# Reading a Nanobody Interface on FliW, One Mutation at a Time

The surface covered here belongs to FliW, a bacterial flagellar assembly factor, from Campylobacterales. It mixes greasy side chains with acidic ones, and the binder is a nanobody (VHH). Structures and effects on binding alike are computed from modelled interfaces; no experiment has measured them.

Target sequence, FliW: MKLKIVSPILGFESVKEVHFSPIDDFFSRIENEPISFTLIRPERLRQYAFEIPLFYKDLLQAQSDEDLEVYTIITVYKPIEKSTVNFAAPVLINPKKGLLAQVMLDDTKYPEYGIREPIENYLGKED

Starting nanobody sequence: EVQLVESGGGVVQPGGSLRLSCVASRIDSSLLYIAWYRQTPGNQRDWLATILGNGRTGYADSVKGRFTVSRDNAKNTVYLQMNSLRPEDTALYYCRDFLGDYWGQGTLVTVSS

Predicted complex (target, then binder):
């Protein structure tokens, strides 16, 4: 599925479009060669909720929150258990409109959501 | 580097069962994410089941209720139990460590009468 980026991915502002591919119930990938990002649904890892700012809902052409899917970016490191999840900057996708935006959460409202949290803290734990 | 080795494939009659194994070659692999895929000739690999290090599982609709993924951390092994096998389940079966981008070599399952 082809997605237009309407709010840039931090550090990759020149990337305006990606191809989205689901992998399974947990992981997906977005890519525009040579750039690739691994996404995970954050609710699969932890309790995760935030109020979506109206500005981003307008950019994503969402009529309600149900139009949007929420993802977080994984940065893969070696060894694998050192890989990190960016819970502070979720990626929102409107699949009906083919739109993607990265949202920077207010750290005073959501201090519990870190930018580089080790994935092993969540994959090796039972909820 | 991690090598994954699948085993347990073979020939089985329709309605039969098989258990596939996926073993990591290195003990320091945490197996945080192992998924099973299958591939028929001329087609891309299809996702079947995933198990996370925290024990959570997910299944494709085509195999829900027939296939079960499980793990034995002491043996560094993930299993795929396949029940009520059908001729359309005939394929080459792979395990994958997605985070480390590792695939196994595949194990062949043939379901034929």
């Amino acid at each position: 599925m082809k997605l237009k980026i309407v709010s840039p991915i931090l550090g990759f502002e020149s990337v305006k479009e990606v191809h989205f591919s689901p992998i399974d119930d947990f992981f997906s990938r977005i890519e525009n060669e040579p750039i690739s990002f691994t996404l995970i649904r954050p609710e699969r890892l932890r309790q995760y909720a935030f109020e979506i700012p109206l500005f981003y809902k307008d950019l994503l052409q969402a009529q309600s929150d149900e139009d949007l899917e929420v993802y977080t970016i994984i940065t893969v490191y070696k060894p694998i258990e050192k890989s990190t999840v960016n819970f502070a900057a979720p990626v929102l996708i409107n699949p009906k409109k083919g739109l993607l935006a990265q949202v920077m959460l207010d750290d005073t409202k959501y201090p519990e959501y870190g930018i580089r949290e080790p994935i092993e803290n969540y994959l090796g734990k039972e909820d | 580097e991690v090598q994954l080795v699948e085993s347990g494939g073979g020939v089985v009659q329709p309605g039969g069962s098989l258990r596939l194994s996926c073993v990591a070659s290195r003990i320091d692999s945490s197996l945080l994410y192992i998924a099973w895929y299958r591939q028929t000739p001329g087609n891309q690999r299809d996702w079947l089941a995933t198990i996370l290090g925290n024990g959570r599982t997910g299944y494709a609709d085509s195999v829900k209720g027939r296939f079960t993924v499980s793990r034995d951390n002491a043996k560094n092994t993930v299993y795929l139990q396949m029940n009520s096998l059908r001729p359309e389940d005939t394929a080459l079966y792979y395990c994958r460590d997605f985070l480390g981008d590792y695939w196994g070599q595949g194990t062949l399952v043939t379901v034929s009468s």

Residues are numbered sequentially along each chain. On the target, the patch includes the loop around Asp24 and Phe26, the neighbouring Phe27, the stretch at Ile80 and Glu81, and the tail from Tyr122 to Asp127. In the starting design, nanobody Tyr33 and Thr50 hydrogen-bond to target Asp24, Phe98 sits against Ile23, Phe27 and Thr38, and Arg56 forms a salt bridge with Asp127. This design is the first template. A variant replaces it only if predicted to bind better.

## Variant 1: positions 54, 57 and 100

How would you characterise the impact of Asn54→Phe, Thr57→Val and Gly100→Arg on the bound state?

Prediction: The bound state is destabilised, and the template stays. In the template, Asn54 in CDR2 hydrogen-bonds to the backbone of target Tyr122 and pairs backbone to backbone with Leu123. Thr57 and Gly100 make only marginal contacts. The variant's placement is too uncertain to read new contacts. A bulky, nonpolar Phe probably suits the polar setting of position 54 poorly, but the three mutations are not separated.

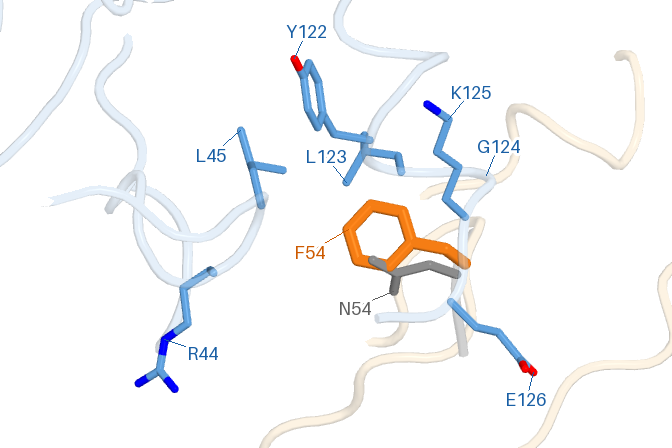
Asn54→Phe laid onto the earlier design's pose, old side chain gray, new one orange, and target residues including Tyr122 and Leu123 blue. Throughout, dashed lines are the polar contacts of just the one model drawn; the discussion ignores those that don't recur across predictions.

## Variant 2: position 58

Is there any binding benefit from Gly58→Arg?

Prediction: None; it's a liability, and the template is kept. Gly58, in CDR2, lies lightly against target Asp25 and Phe26. Arg brings a positive charge near an acidic residue, yet the model finds no reliable placement for it. The likely problem is size: a long side chain replaces none at all.

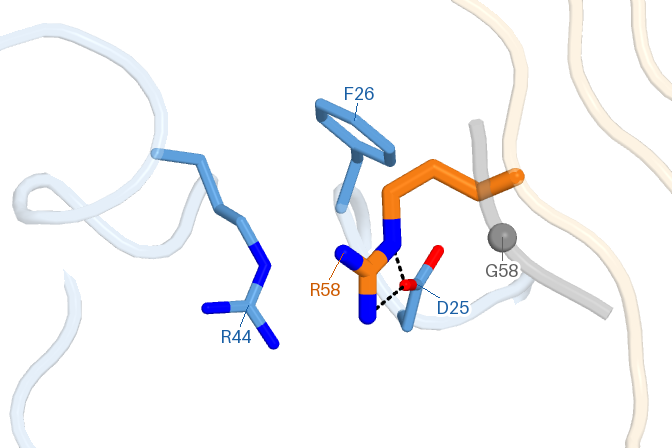
Gly58→Arg in close-up, with target residues Asp25, Phe26 and Arg44.

## Variant 3: position 50

Does the Thr50→Arg variant enhance binding of the nanobody to the target?

Prediction: No, it reduces binding, so the template is unchanged. Thr50 is a small CDR2 residue that hydrogen-bonds to target Asp24 and packs against Asp24 and Phe26. How Arg would sit there is unclear in the model. Opposite charge alone does not rescue the variant, perhaps because Arg is much larger than the Thr it replaces.

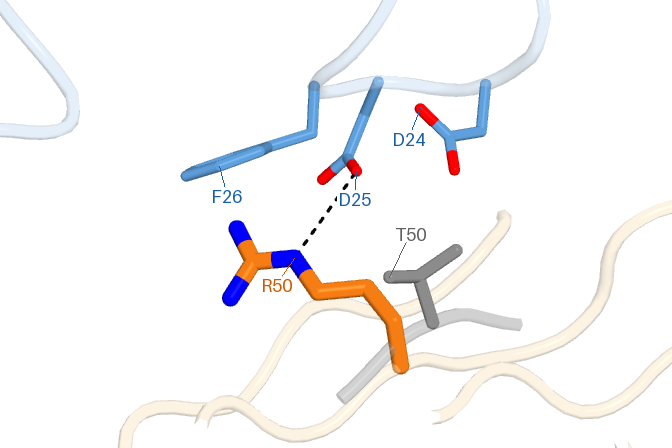
Thr50→Arg in close-up, beside target residues Asp24, Asp25 and Phe26.

## Variant 4: position 55

Would you be so kind as to tell me whether the Gly55→Arg variant binds the target more tightly or more loosely than the template does?

Prediction: More tightly, and it becomes the new template. Neither Gly55 nor Arg55, in CDR2, holds a lasting contact with the target, so the contacts do not explain the gain. Longer-range attraction between Arg and the acidic target surface is possible, but unproven.

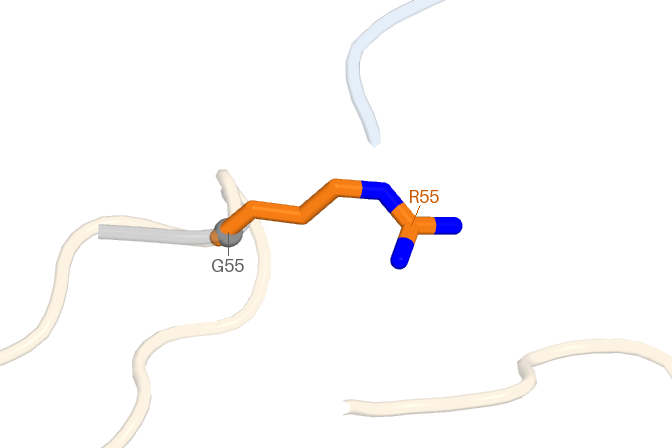
Gly55→Arg in close-up, with no target residue near enough to be drawn.

## Variant 5: positions 29, 54 and 101

Assess whether Ser29→Tyr, Asn54→Ser and Asp101→Glu together damage binding to the target.

Prediction: They don't; binding improves by a wide margin, and all three mutations enter the template. Ser54 gives up Asn54's hydrogen bonds and keeps only a light touch on target Leu123. Tyr29 and Glu101 make no lasting contact. However, the whole pose shifts: Tyr33 now packs on Ile80, and Arg56 hydrogen-bonds to the backbones of Leu45 and Tyr122, while Leu99 leaves Ile80. The new Arg56 bonds may compensate for those lost at position 54, though no single mutation can claim the gain.

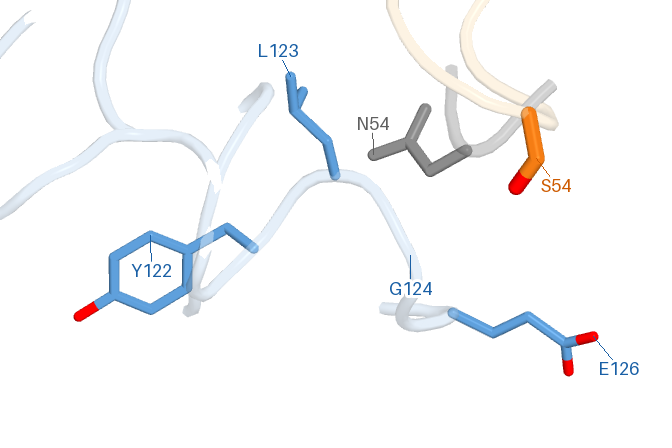
Asn54→Ser in close-up, near target residues Tyr122, Leu123, Gly124 and Glu126.

## Variant 6: positions 55 and 101

Are Arg55→Gly and Glu101→Asp, taken together, a gain-of-affinity substitution?

Prediction: No, they reduce affinity sharply, and the template holds. In this template Arg55 does reach the target, packing on Glu126 and forming a salt bridge with it. Gly55 cannot. Leu99 regains Phe27 and Ile80, but Tyr33 loses Ile80 and Arg56 loses the backbones of Leu45 and Tyr122. Removing the positive charge beside Glu126 is a plausible cause; position 101 has no lasting contact either way.

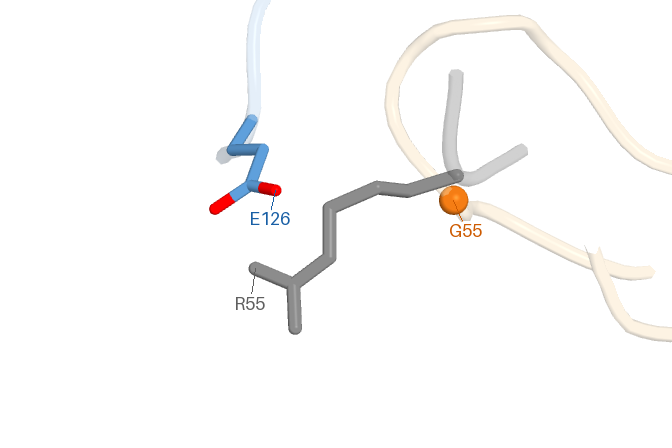
Arg55→Gly in close-up, with target residue Glu126.

## Variant 7: position 50 again

How would you characterise the impact of Thr50→Ile on the bound state?

Prediction: The bound state is strongly destabilised, and the template remains. Thr50 still bonds to target Asp24 and packs on Phe26. Ile is closer to Thr in size than Arg is, but the model again gives no trustworthy placement. Ile's side chain cannot hydrogen-bond, which probably leaves Asp24 without a partner here.

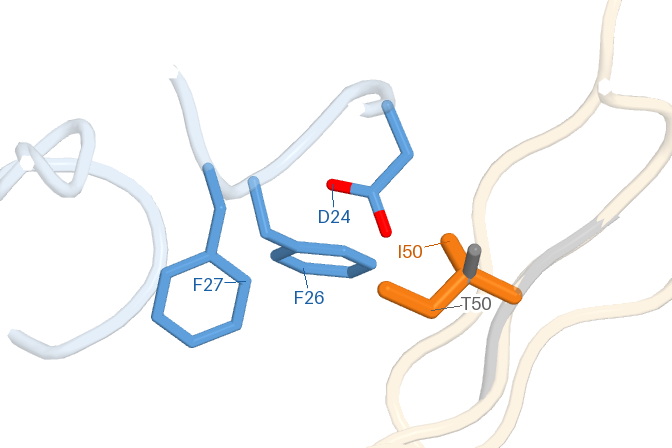
Thr50→Ile laid onto the earlier design's pose, with target residues Asp24, Phe26 and Phe27.

## Variant 8: positions 58 and 59

Is there any binding benefit from Gly58→Ala with Tyr59→Phe?

Prediction: None; the pair is a liability, and the template stays. Ala58 packs more firmly on target Asp25 and Phe26 than Gly58 does. Meanwhile residue 59 loses the hydrogen bond its backbone makes to Asp25. That loss may outweigh the added packing, but the pair does not show which mutation is responsible.

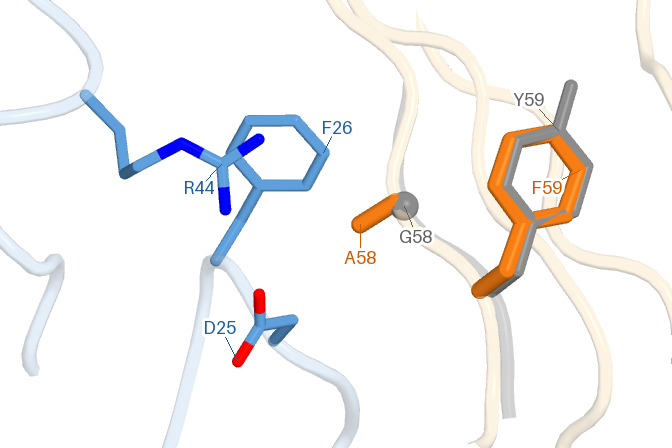
Gly58→Ala and Tyr59→Phe in close-up, with target residues Asp25, Phe26 and Arg44.

## Variant 9: position 55 alone

Does the Arg55→Gly variant enhance binding of the nanobody to the target?

Prediction: No, it greatly reduces binding, and the template is retained. Here the mutation stands alone, without the change at position 101. Arg55's packing and salt bridge with target Glu126 have no replacement, since Gly has no side chain, and the resulting pose is uncertain. This isolates position 55: losing its positive charge is enough for a large predicted drop.

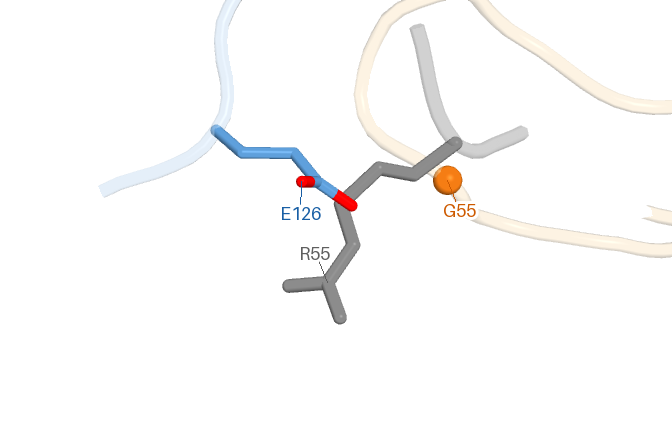
Arg55→Gly as a single mutation, with target residue Glu126.

## Variant 10: position 56

Would you be so kind as to say whether the Arg56→Tyr variant binds more tightly or more loosely than the template?

Prediction: Much more loosely, unfortunately, so the template stands. Arg56's side chain hydrogen-bonds to the target backbone at Arg44, Leu45 and Tyr122, and packs on Phe26. Tyr56 keeps only the Arg44 bond, while packing on Arg44 and Leu123. The neighbouring Thr57 also loses its backbone hydrogen bond to Arg44. Tyr, uncharged and with fewer polar groups, probably cannot replace Arg's network.

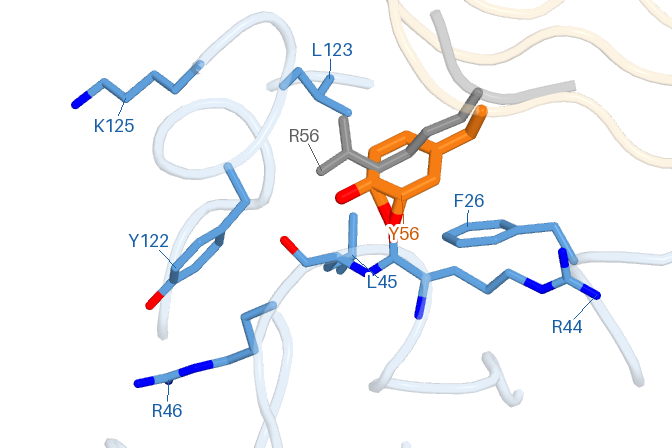
Arg56→Tyr in close-up, among target residues including Arg44, Leu45, Tyr122 and Leu123.

## Variant 11: positions 32, 33 and 53

Assess whether Leu32→Glu, Tyr33→Ile and Gly53→Phe together damage binding to the target.

Prediction: They do; binding suffers badly, and the template is kept. In CDR1, Leu32 packs on target Glu81, while Tyr33 bonds to Asp24 and packs on Phe27 and Ile80. Gly53 lightly meets Leu123. The new contacts cannot be read with confidence. Glu32 would place a negative charge near Glu81, a likely source of repulsion, but the blame cannot be divided.

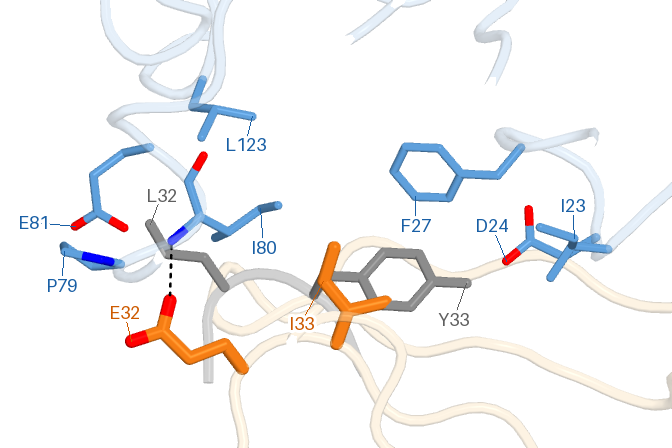
Leu32→Glu and Tyr33→Ile in close-up, with target residues including Asp24, Phe27, Ile80 and Glu81.

## Variant 12: positions 53 and 98

Is Gly53→Asp combined with Phe98→Tyr a gain-of-affinity substitution?

Prediction: No, it reduces affinity by a wide margin, and the template does not change. Phe98, in CDR3, fills a mostly greasy site formed by target Ile23, Phe27, Thr38, Val76 and Ile80. Tyr adds a polar hydroxyl, which may fit less comfortably there. Asp53 adds a charge near Leu123. With an unreliable pose and two mutations, neither effect can be singled out.

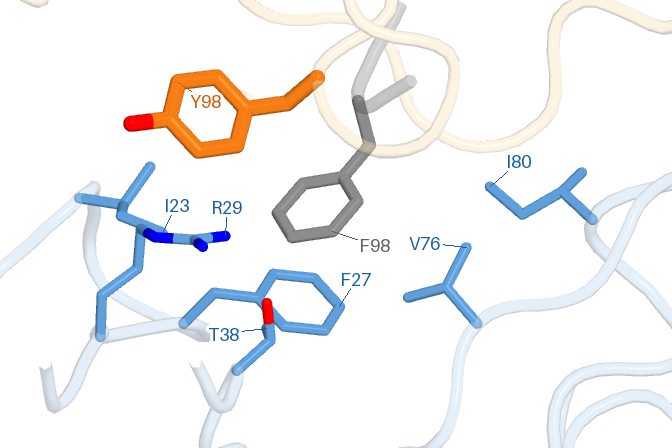
Phe98→Tyr in close-up, with target residues including Ile23, Phe27, Thr38 and Ile80.

## Variant 13: positions 54 and 59

How would you characterise the impact of Ser54→Glu and Tyr59→Phe on the bound state?

Prediction: The bound state is stabilised, and both mutations join the template. Glu54 still brushes target Leu123 and now Gly124 as well. Phe59 keeps the backbone hydrogen bond to Asp25, which was lost when this same mutation accompanied Gly58→Ala. Such small contact changes do not fully explain the gain, and the pair leaves the credit shared.

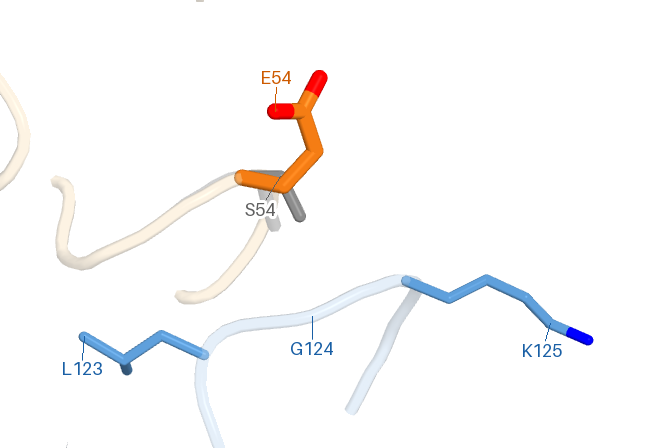
Ser54→Glu in close-up, with target residues Leu123, Gly124 and Lys125.

## Variant 14: position 98 alone

Is there any binding benefit from Phe98→Pro?

Prediction: None; it's a severe liability, and the template stays. Pro98 only grazes target Ile23 and Asp24, abandoning Phe98's packing on Phe27, Thr38, Val76 and Ile80. Leu99 also loses its contact with Lys78. Pro is smaller and has no aromatic ring, so it probably leaves the greasy site poorly filled.

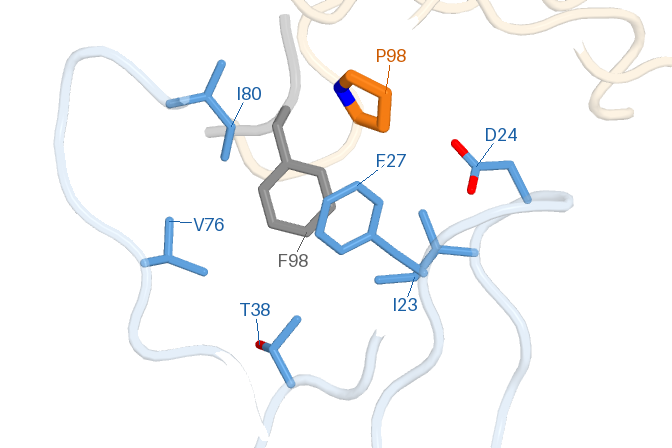
Phe98→Pro in close-up, with target residues including Ile23, Phe27, Val76 and Ile80.

## Variant 15: positions 59 and 98

Does the Phe59→Leu, Phe98→Tyr variant enhance binding of the nanobody to the target?

Prediction: No, it reduces binding, and the template is retained. Leu59 preserves the backbone hydrogen bond to target Asp25. Tyr98 gains a hydrogen bond to Thr38 and still packs on Ile23, Phe27 and Val76, but no longer on Ile80. The new bond may not repay the cost of a polar group in this greasy site, although Leu59 could contribute.

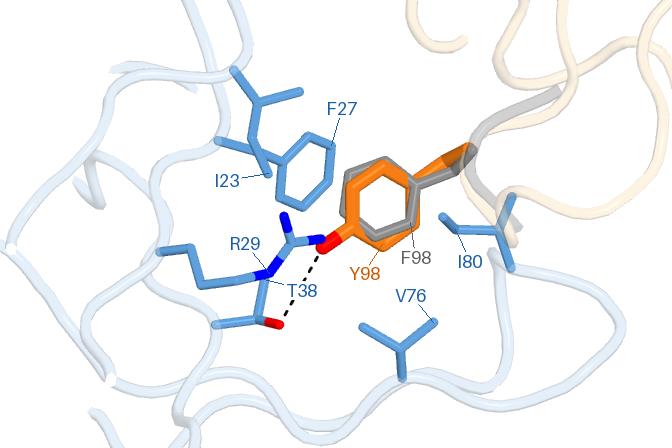
Phe98→Tyr in close-up, with target residues including Phe27, Thr38, Val76 and Ile80.

## Variant 16: positions 33, 52 and 59

Would you be so kind as to tell me whether the Tyr33→Thr, Leu52→Ile, Phe59→Ile variant binds more tightly or more loosely than the template?

Prediction: Far more loosely, so the template survives. Tyr33 bonds to target Asp24 and packs on Phe27 and Ile80; Leu52 packs on Phe26 and Leu123. No dependable contacts emerge for the replacements. Thr33, like Ile33 earlier, lacks the aromatic ring, a plausible weakness, but again the mutations arrive together.

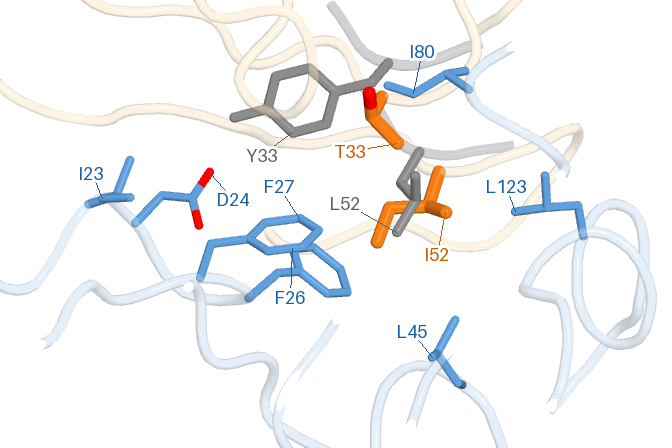
Tyr33→Thr and Leu52→Ile in close-up, with target residues including Asp24, Phe26, Ile80 and Leu123.

## The best design

The overall best is the template from variant 13. It differs from the starting design by Ser29→Tyr, Asn54→Glu, Gly55→Arg, Tyr59→Phe and Asp101→Glu, and is predicted to bind far better.

Final nanobody sequence: EVQLVESGGGVVQPGGSLRLSCVASRIDYSLLYIAWYRQTPGNQRDWLATILGERRTGFADSVKGRFTVSRDNAKNTVYLQMNSLRPEDTALYYCRDFLGEYWGQGTLVTVSS

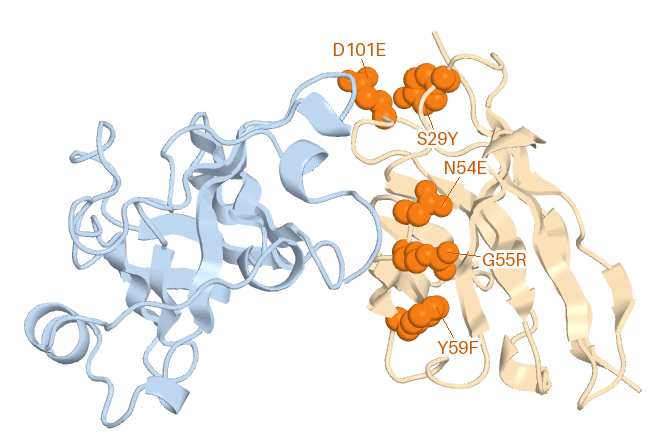
The whole final complex, target pale blue and nanobody pale orange, with side chains that differ from the start as orange spheres.

## What this target wants from a binder

The predictions favor a positive charge at positions 55 and 56, facing target Glu126 and Asp127; Arg56 also holds the target backbone. Losing either Arg alone is costly. Position 50 favors a small, polar Thr beside Asp24: both larger Arg and nonpolar Ile fail there. Position 98 favors Phe in its greasy site. Pro fails alone, and Tyr fails in both combinations tried.

Other lessons are less certain. Tyr33 and the greasy Leu32 and Leu52 look worth keeping, but were changed only in groups. Position 54 accepts polar Ser or Glu within improving combinations, while Phe appears in a failing one. Gly58 is best left alone: Arg fails there, and Ala fails alongside another change. Gly53 also looks sensitive, though never tested singly. At position 59, the backbone bond to Asp25 seems worth preserving, but the best side chain is unresolved. The contributions of Tyr29 and Glu101 remain unexplained.

Avoid, then, bulk at position 58, lost positive charge near the acidic tail, and polar or undersized replacements for Phe98.